# Reading a nanobody interface on the HsaB reductase

The target is HsaB, the reductase subunit of an actinomycete flavin-dependent monooxygenase: MTDTLTGTDLPELDPTLMRHVLGHFATGVVAITGIDPETGQPTGLAANSFTSVSLDPPLIAFCVAATSTSWPRVRAAGRYVVNILAAAQEPVCRQLAARGADKFQGLDWTPSPLGAPVLGECLAWIEAEPQAEHEAGDHTIVVSRVRSLHATDRDPLVFFRGRYGSLGTPR

The starting binder is a 115-residue nanobody (VHH): QLQLVESGGGLVQAGGSMRLSCAASRNIKNYQVGWHRQAPGKQRELVAHIDGGETDYADSVKGRFTISRDNTKNTVYLQMNSLKVEDTAVYYCAADKDYFMDIYWGQGTQVTVSS

Backbone model:
């Protein structure tokens, strides 16, 4: 019967409105990959909620859903790579986002300096370790200390209004 | 655990119509749902998306395809009109409660448009 009493003059915010408005903020796409310590096999998850945090000390952050089945495995590795995906890697993103799939079947990767998976053909990658986690509603904000990083000269995979895209324009 | 089952695919003549259904094993009111397709040798692509009352379509299907949902039946539909041979693909239903992280997929239904 009664609505939540916070902000009685405010419109009711639901997941649909949130997704609609937030989707207007164009982002890159990342894959966060680690070696599952229980199986010794690579695993990972996709996200677009990635940001730089600090240059000194060198920190980044990303958000993971509380319901993620992949993040606990990657977190348990203690070291992971944030792969900034290239335009051609939409299929890689979809594979890592799919529930119940063999996450790394058919994916090319090489080890980072600390042994985490660096995806082949990615635009850039950042090797990191967890530093802090902050519960934030239905997500956790993961702040990570950067250990190494590298960039290539490729176009990014872009996410905008619920669709994948690229910057376009031949170079 | 959410399960999605597509139905309604088959063979249809170019210019014809077909309606696909995606039946969910539980209430999907707060899920965003998309229909994707994958033609032989091509990447899987989103063709239609519904989230609440908001819909969106790939340019290649605008004006020909309509996505809709019936929350009382936990079912999402794709009405496909003016079908072209280029619409031949396996069509997959996908649902996601979280924007990017843990997508539930159906097993797909084949649509074949003959000339």
């Amino acid at each position: 019967m009664t609505d939540t009493l916070t902000g009685t003059d405010l419109p009711e915010l639901d997941p649909t409105l949130m997704r609609h408005v937030l989707g207007h903020f164009a982002t890159g796409v990342v894959a966060i990959t680690g070696i599952d310590p229980e199986t010794g096999q690579p695993t990972g998850l996709a996200a677009n909620s990635f940001t730089s945090v600090s240059l000194d000390p060198p920190l980044i952050a990303f958000c993971v859903a509380a319901t993620s089945t992949s993040w606990p495995r990657v977190r348990a590795a203690g070291r992971y790579v944030v792969n900034i995906l290239a335009a051609a890697q939409e299929p890689v993103c979809r594979q890592l986002a799919a529930r119940g799939a063999d996450k790394f079947q058919g994916l090319d990767w090489t080890p980072s300096p600390l042994g985490a998976p660096v995806l082949g053909e990615c635009l850039a990658w950042i090797e990191a370790e967890p530093q802090a986690e902050h519960e934030a509603g239905d997500h956790t904000i993961v702040v990570s200390r950067v250990r190494s990083l590298h960039a290539t000269d490729r176009d990014p995979l872009v996410f905008f209004r619920g669709r994948y895209g690229s910057l376009g324009t031949p170079r | 655990q959410l399960q999605l089952v597509e139905s309604g695919g088959g063979l249809v003549q170019a210019g014809g119509s077909m309606r696909l259904s995606c039946a969910a094993s539980r209430n999907i009111k707060n899920y965003q749902v998309g229909w994707h397709r994958q033609a032989p040798g091509k990447q899987r692509e989103l063709v239609a998306h519904i989230d609440g009352g908001e819909t969106d379509y790939a340019d290649s299907v605008k004006g020909r395809f309509t996505i809709s949902r019936d929350n009382t039946k936990n079912t999402v539909y794709l009405q496909m009109n003016s079908l072209k041979v280029e619409d031949t693909a396996v069509y997959y239903c996908a649902a996601d409660k979280d924007y990017f992280m843990d997508i539930y997929w159906g097993q797909g239904t084949q649509v074949t448009v003959s000339s």

The site includes HsaB's helical Thr16 and Arg19, a largely nonpolar strand surface around Ala46, Ala47 and Phe159, and the stretch from Ala97 to Arg99. The nanobody's CDR1 and CDR2 face the helix, while CDR3 spans all three areas. Numbering is sequential along each chain and follows no antibody scheme. All structures and outcomes here are computed predictions, not laboratory measurements.

Each trial edits the parent sequence, meaning the best design at that point.

## The nonpolar surface and the neighboring arginines

The first edit is M101I, at a CDR3 methionine that rests against HsaB's Ala46 and Ala47. Predicted affinity is lower, so methionine stays. The variant cannot be placed reliably on the target, but a shorter, branched side chain may fit poorly where a flexible one lay.

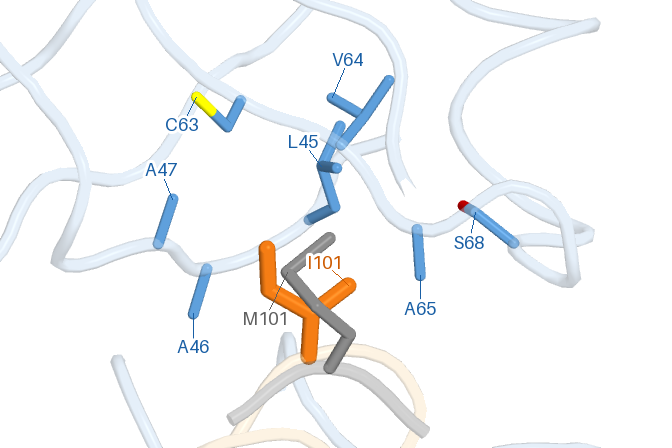
M101I near HsaB's Ala46, Ala47 and Cys63, with the old side chain gray, the new one orange and target residues blue. Throughout, dashed lines are the polar contacts of just the one model drawn; the description keeps to bonds found in a majority of the models.

Q32E puts a negative charge on a CDR1 residue that leans on the target's Arg19. This is predicted to be deleterious, and the edit is dropped. No dependable structure emerges to explain why, though evidently an acid beside an arginine does not guarantee a gain.

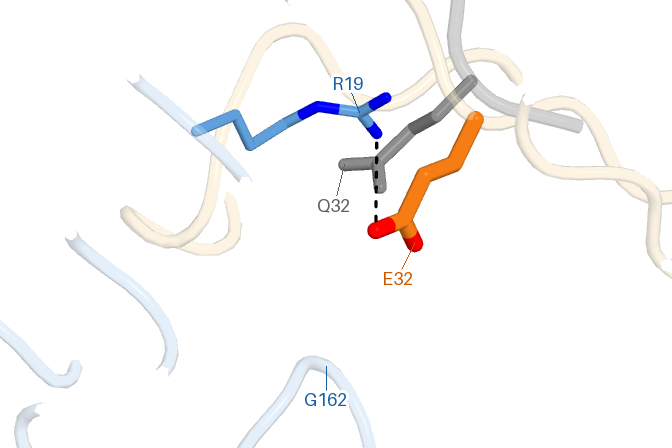
Q32E beside target residues Arg19 and Gly162.

I103D replaces a CDR3 isoleucine whose backbone hydrogen-bonds to the backbone of HsaB's Ala97 and Arg99. The variant is expected to be a weaker binder and is set aside. Its placement is uncertain. Aspartate favors extended backbones less than isoleucine does, which could undermine this strand-like pairing.

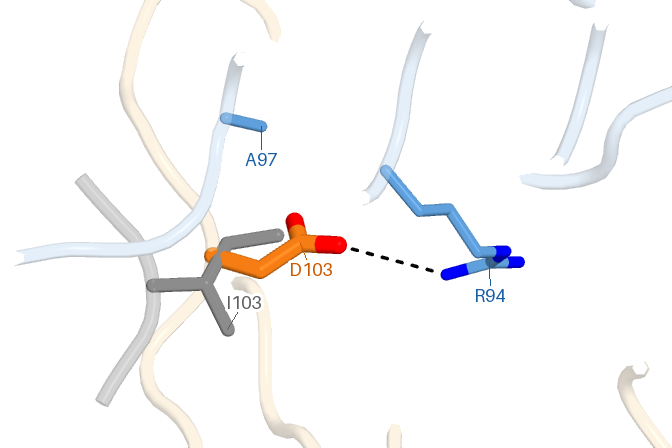
I103D with HsaB's Arg94 and Ala97.

Next door, Y104D changes a tyrosine that lies against the target's Arg99. Predicted affinity is higher, and this becomes the parent sequence. Asp104 keeps the contact and adds a salt bridge, a plausible source of the gain. Elsewhere, binder Glu54 gains a hydrogen bond to target His20 and binder Phe100 meets target Tyr164, while the binder's Gln32 and Met101 lose touch with Arg19 and Ala46, respectively.

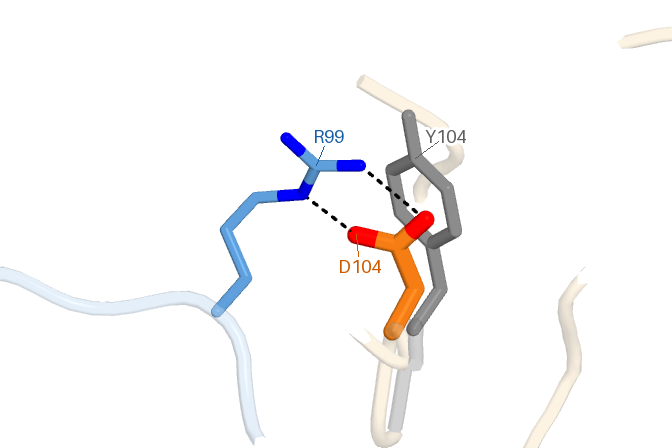
Y104D next to target Arg99.

## CDR2 at the helix and the middle of CDR3

D51E lengthens a CDR2 aspartate that touches and hydrogen-bonds to HsaB's Thr16 and forms a salt bridge with its Arg19. The edit is predicted to be strongly deleterious and is not kept. No trustworthy binding geometry results. Since the charge is unchanged, the extra methylene is the likely problem, perhaps carrying the carboxylate past its partners.

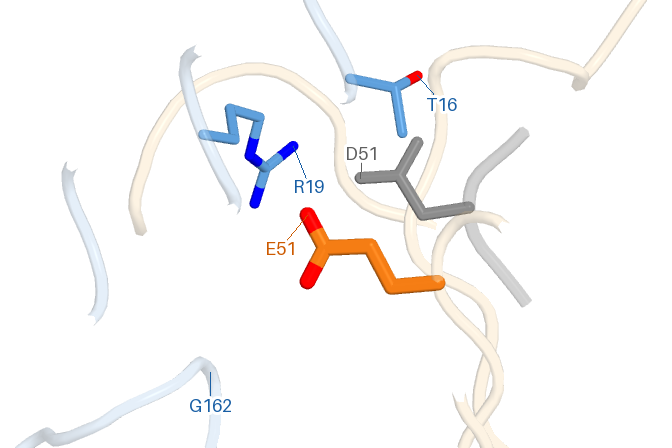
D51E with target residues Thr16, Arg19 and Gly162.

F100G removes a CDR3 ring that, in the current parent sequence, contacts HsaB's Ala46, Ala47, Asn48, Cys93, Phe159 and Tyr164. The result is expected to be a stronger binder, and the edit is carried forward.

Gly100 only grazes Tyr164, but the binder's Tyr99 now reaches target Leu22, its Met101 reaches target Val29, and its Gln32 returns to Arg19. Binder Glu54 loses its contacts with His20, and binder Gln1 no longer rests on Arg99. Glycine may give the loop the room and flexibility to seat the neighboring side chains better, so a residue with extensive contacts can still be dispensable.

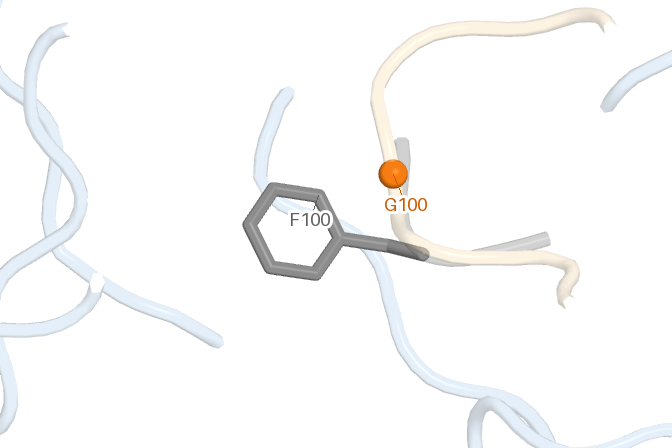
F100G, with the old binder laid onto the new pose and no target residue close enough to be drawn.

D51Q swaps the aspartate facing target Thr16 and Arg19 for a longer, neutral amide. Predicted affinity is much lower, so Asp51 remains. The complex is too uncertain to interpret, although glutamine could not supply the salt bridge.

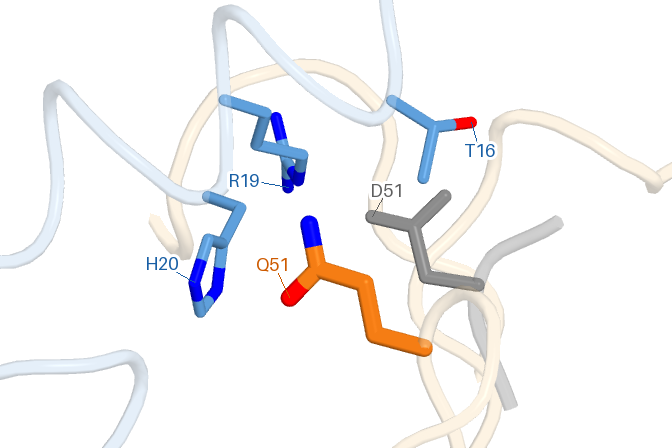
D51Q near HsaB's Thr16, Arg19 and His20.

M101I is now tried on the updated parent sequence, where the methionine nestles among target Val29, Ala46, Ala47, Asn48, Cys93, Phe159 and Tyr164. This variant is expected to be a far weaker binder and is discarded. Again it has no reliable placement. Methionine now covers the surface that Phe100 used to touch, which may explain why the penalty is larger than before.

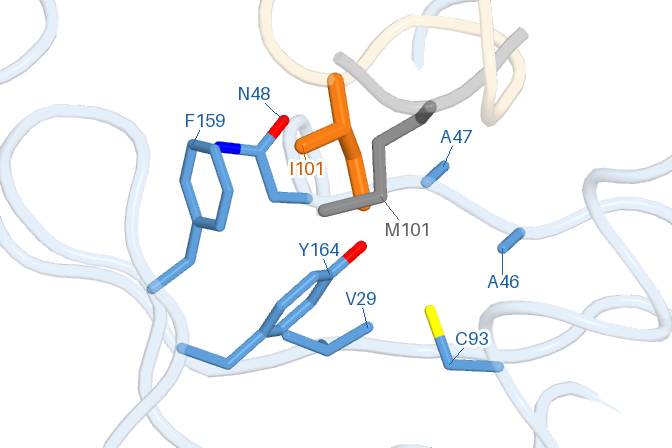
M101I among target residues including Val29, Ala47, Cys93 and Phe159.

Y99F takes the hydroxyl off the binder's Tyr99, which sits against HsaB's Arg19 and Leu22. The edit is predicted to be beneficial and joins the parent sequence. Phe99 keeps Leu22 and trades its Arg19 contact for target His139. A purely nonpolar ring probably settles more easily here, with no hydroxyl to strip of water.

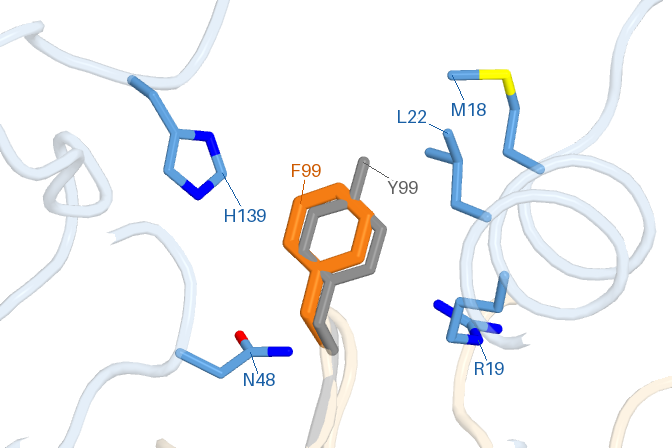
Y99F with target residues including Arg19, Leu22 and His139.

## CDR1 and CDR2 around Thr16 and Arg19

D51S puts a small hydroxyl side chain in place of the carboxylate that engages target Thr16 and Arg19. Predicted affinity is far lower, and the parent sequence stands. Ser51 merely brushes Thr16, with neither the hydrogen bond nor the salt bridge. The binder's Gln32 and Asp98 also lose contacts with Arg19, although its Phe99 gains one, and framework Leu46 leaves target Arg163. This suggests that Asp51 helps hold Arg19 in position for other partners.

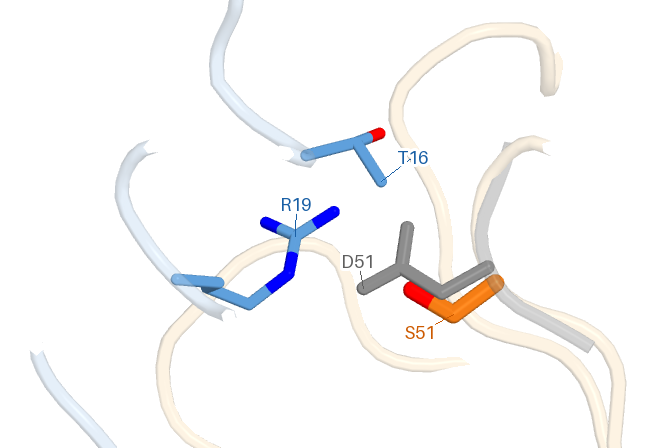
D51S beside HsaB's Thr16 and Arg19.

Q32K brings a positive charge to the CDR1 position resting on target Arg19. A weaker binder is expected, so glutamine is retained. Lys32 makes only glancing contact with HsaB's Arg19 and Gly162, and binder Leu46 again parts from Arg163. Repulsion may contribute, but glutamate also fared worse, so the simpler inference is that a neutral residue suits this spot.

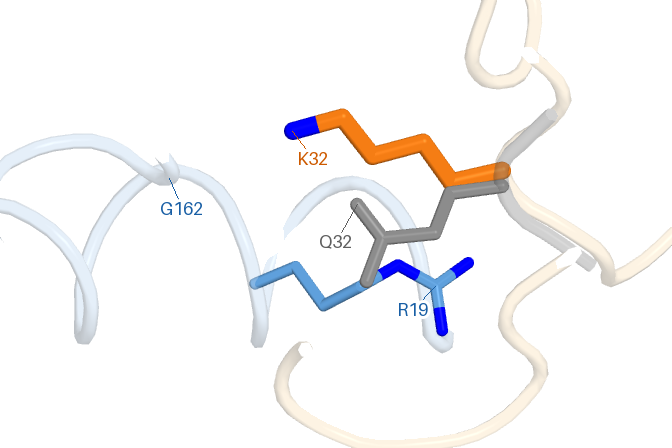
Q32K near target Arg19 and Gly162.

N30L alters a CDR1 asparagine that touches HsaB's Pro15 and hydrogen-bonds through its backbone to Arg19. It is predicted to be highly deleterious and is left behind. Leu30 keeps both interactions, so the local contacts do not explain the drop. The effect may be indirect: binder Asp98 loses its backbone hydrogen bond to Arg19, and binder Leu46 and Asp102 lose their packing against target Arg163 and Arg99, respectively.

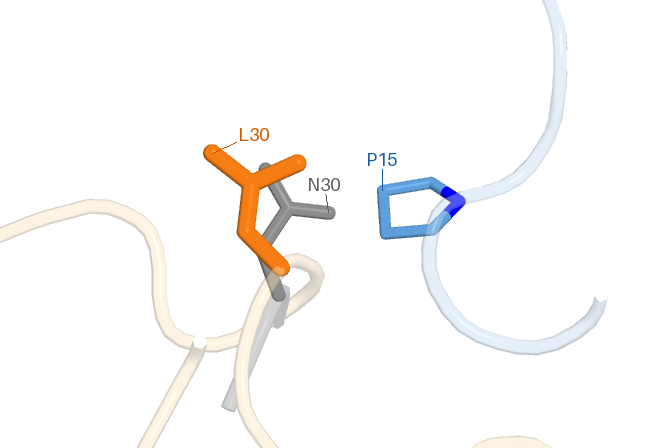
N30L next to HsaB's Pro15.

D51L offers target Thr16 and Arg19 a nonpolar side chain shaped much like their aspartate partner. The variant is expected to be a much weaker binder and is not adopted. It yields no credible arrangement on the target. Together with the glutamate, glutamine and serine results, this suggests that position 51 needs both a negative charge and a short reach.

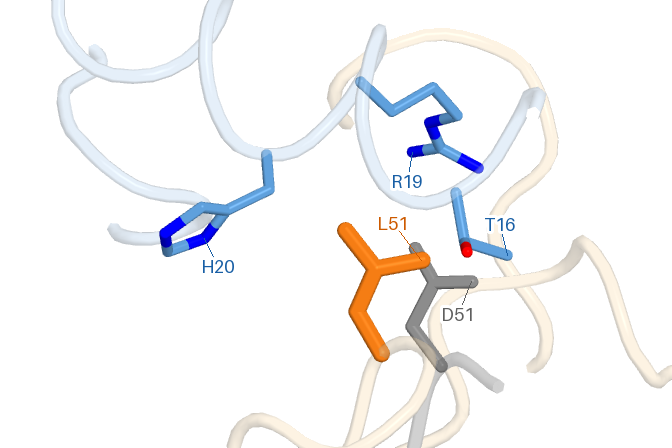
D51L with target residues Thr16, Arg19 and His20.

G52K adds a long, charged side chain to a CDR2 glycine whose backbone hydrogen-bonds to HsaB's Thr16. Predicted affinity is lower, and glycine stays. Lys52 forms a salt bridge with target Asp14 and touches Thr16, while binder His36 gains a hydrogen bond to target Arg94. However, the backbone bond disappears, and binder Asp104 sits less closely against Arg99. The new interactions may not repay the disturbance to a turn that suits glycine.

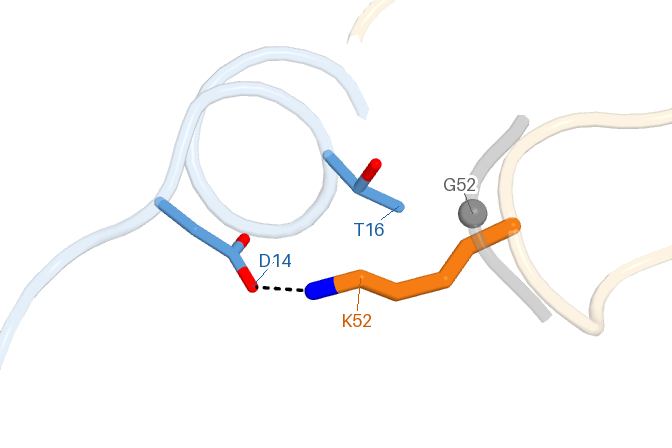
G52K beside HsaB's Asp14 and Thr16.

## CDR3 along the Arg99 loop

D102E lengthens a CDR3 aspartate that lies against target Arg99 and forms a salt bridge with it. The edit is predicted to be roughly neutral, leaving the parent sequence unchanged. Glu102 gives up the close packing but keeps the salt bridge, so charge seems to matter more than length here.

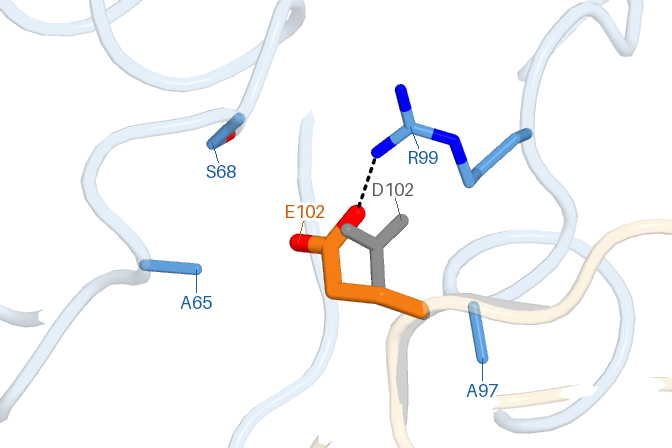
D102E with target residues Ala65, Ser68, Ala97 and Arg99.

## The whole interface

The best design carries Y99F, F100G and Y104D: QLQLVESGGGLVQAGGSMRLSCAASRNIKNYQVGWHRQAPGKQRELVAHIDGGETDYADSVKGRFTISRDNTKNTVYLQMNSLKVEDTAVYYCAADKDFGMDIDWGQGTQVTVSS

Its predicted affinity is much higher than the starting nanobody's, although the modelled interface is only moderately certain.

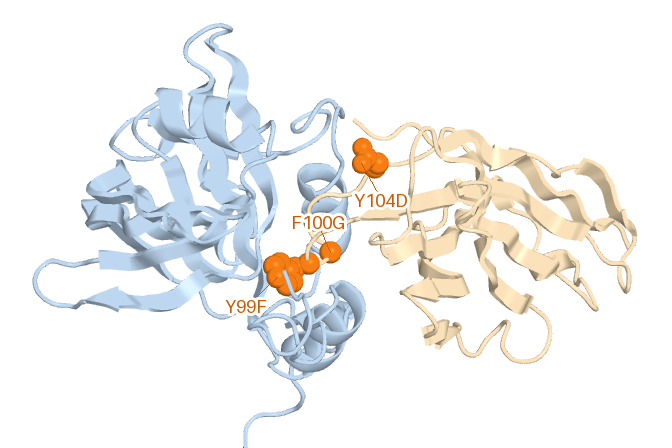
The whole final complex, with HsaB pale blue, the nanobody pale orange and the side chains that differ from the start as orange spheres.

At HsaB's Thr16 and Arg19, the predictions favor a short acid, binder Asp51, supported by Asn30, Gln32 and Gly52. They disfavor every replacement tried at 51, as well as leucine at 30, either charge at 32 and lysine at 52.

In the middle of CDR3, they favor a nonpolar ring at 99, glycine over phenylalanine at 100, and flexible methionine over branched isoleucine at 101. Along the target's Arg99 loop, they favor acids at binder positions 102 and 104, with either length tolerated at 102. Between those acids, they favor keeping Ile103, whose backbone pairs with the target, and avoiding aspartate.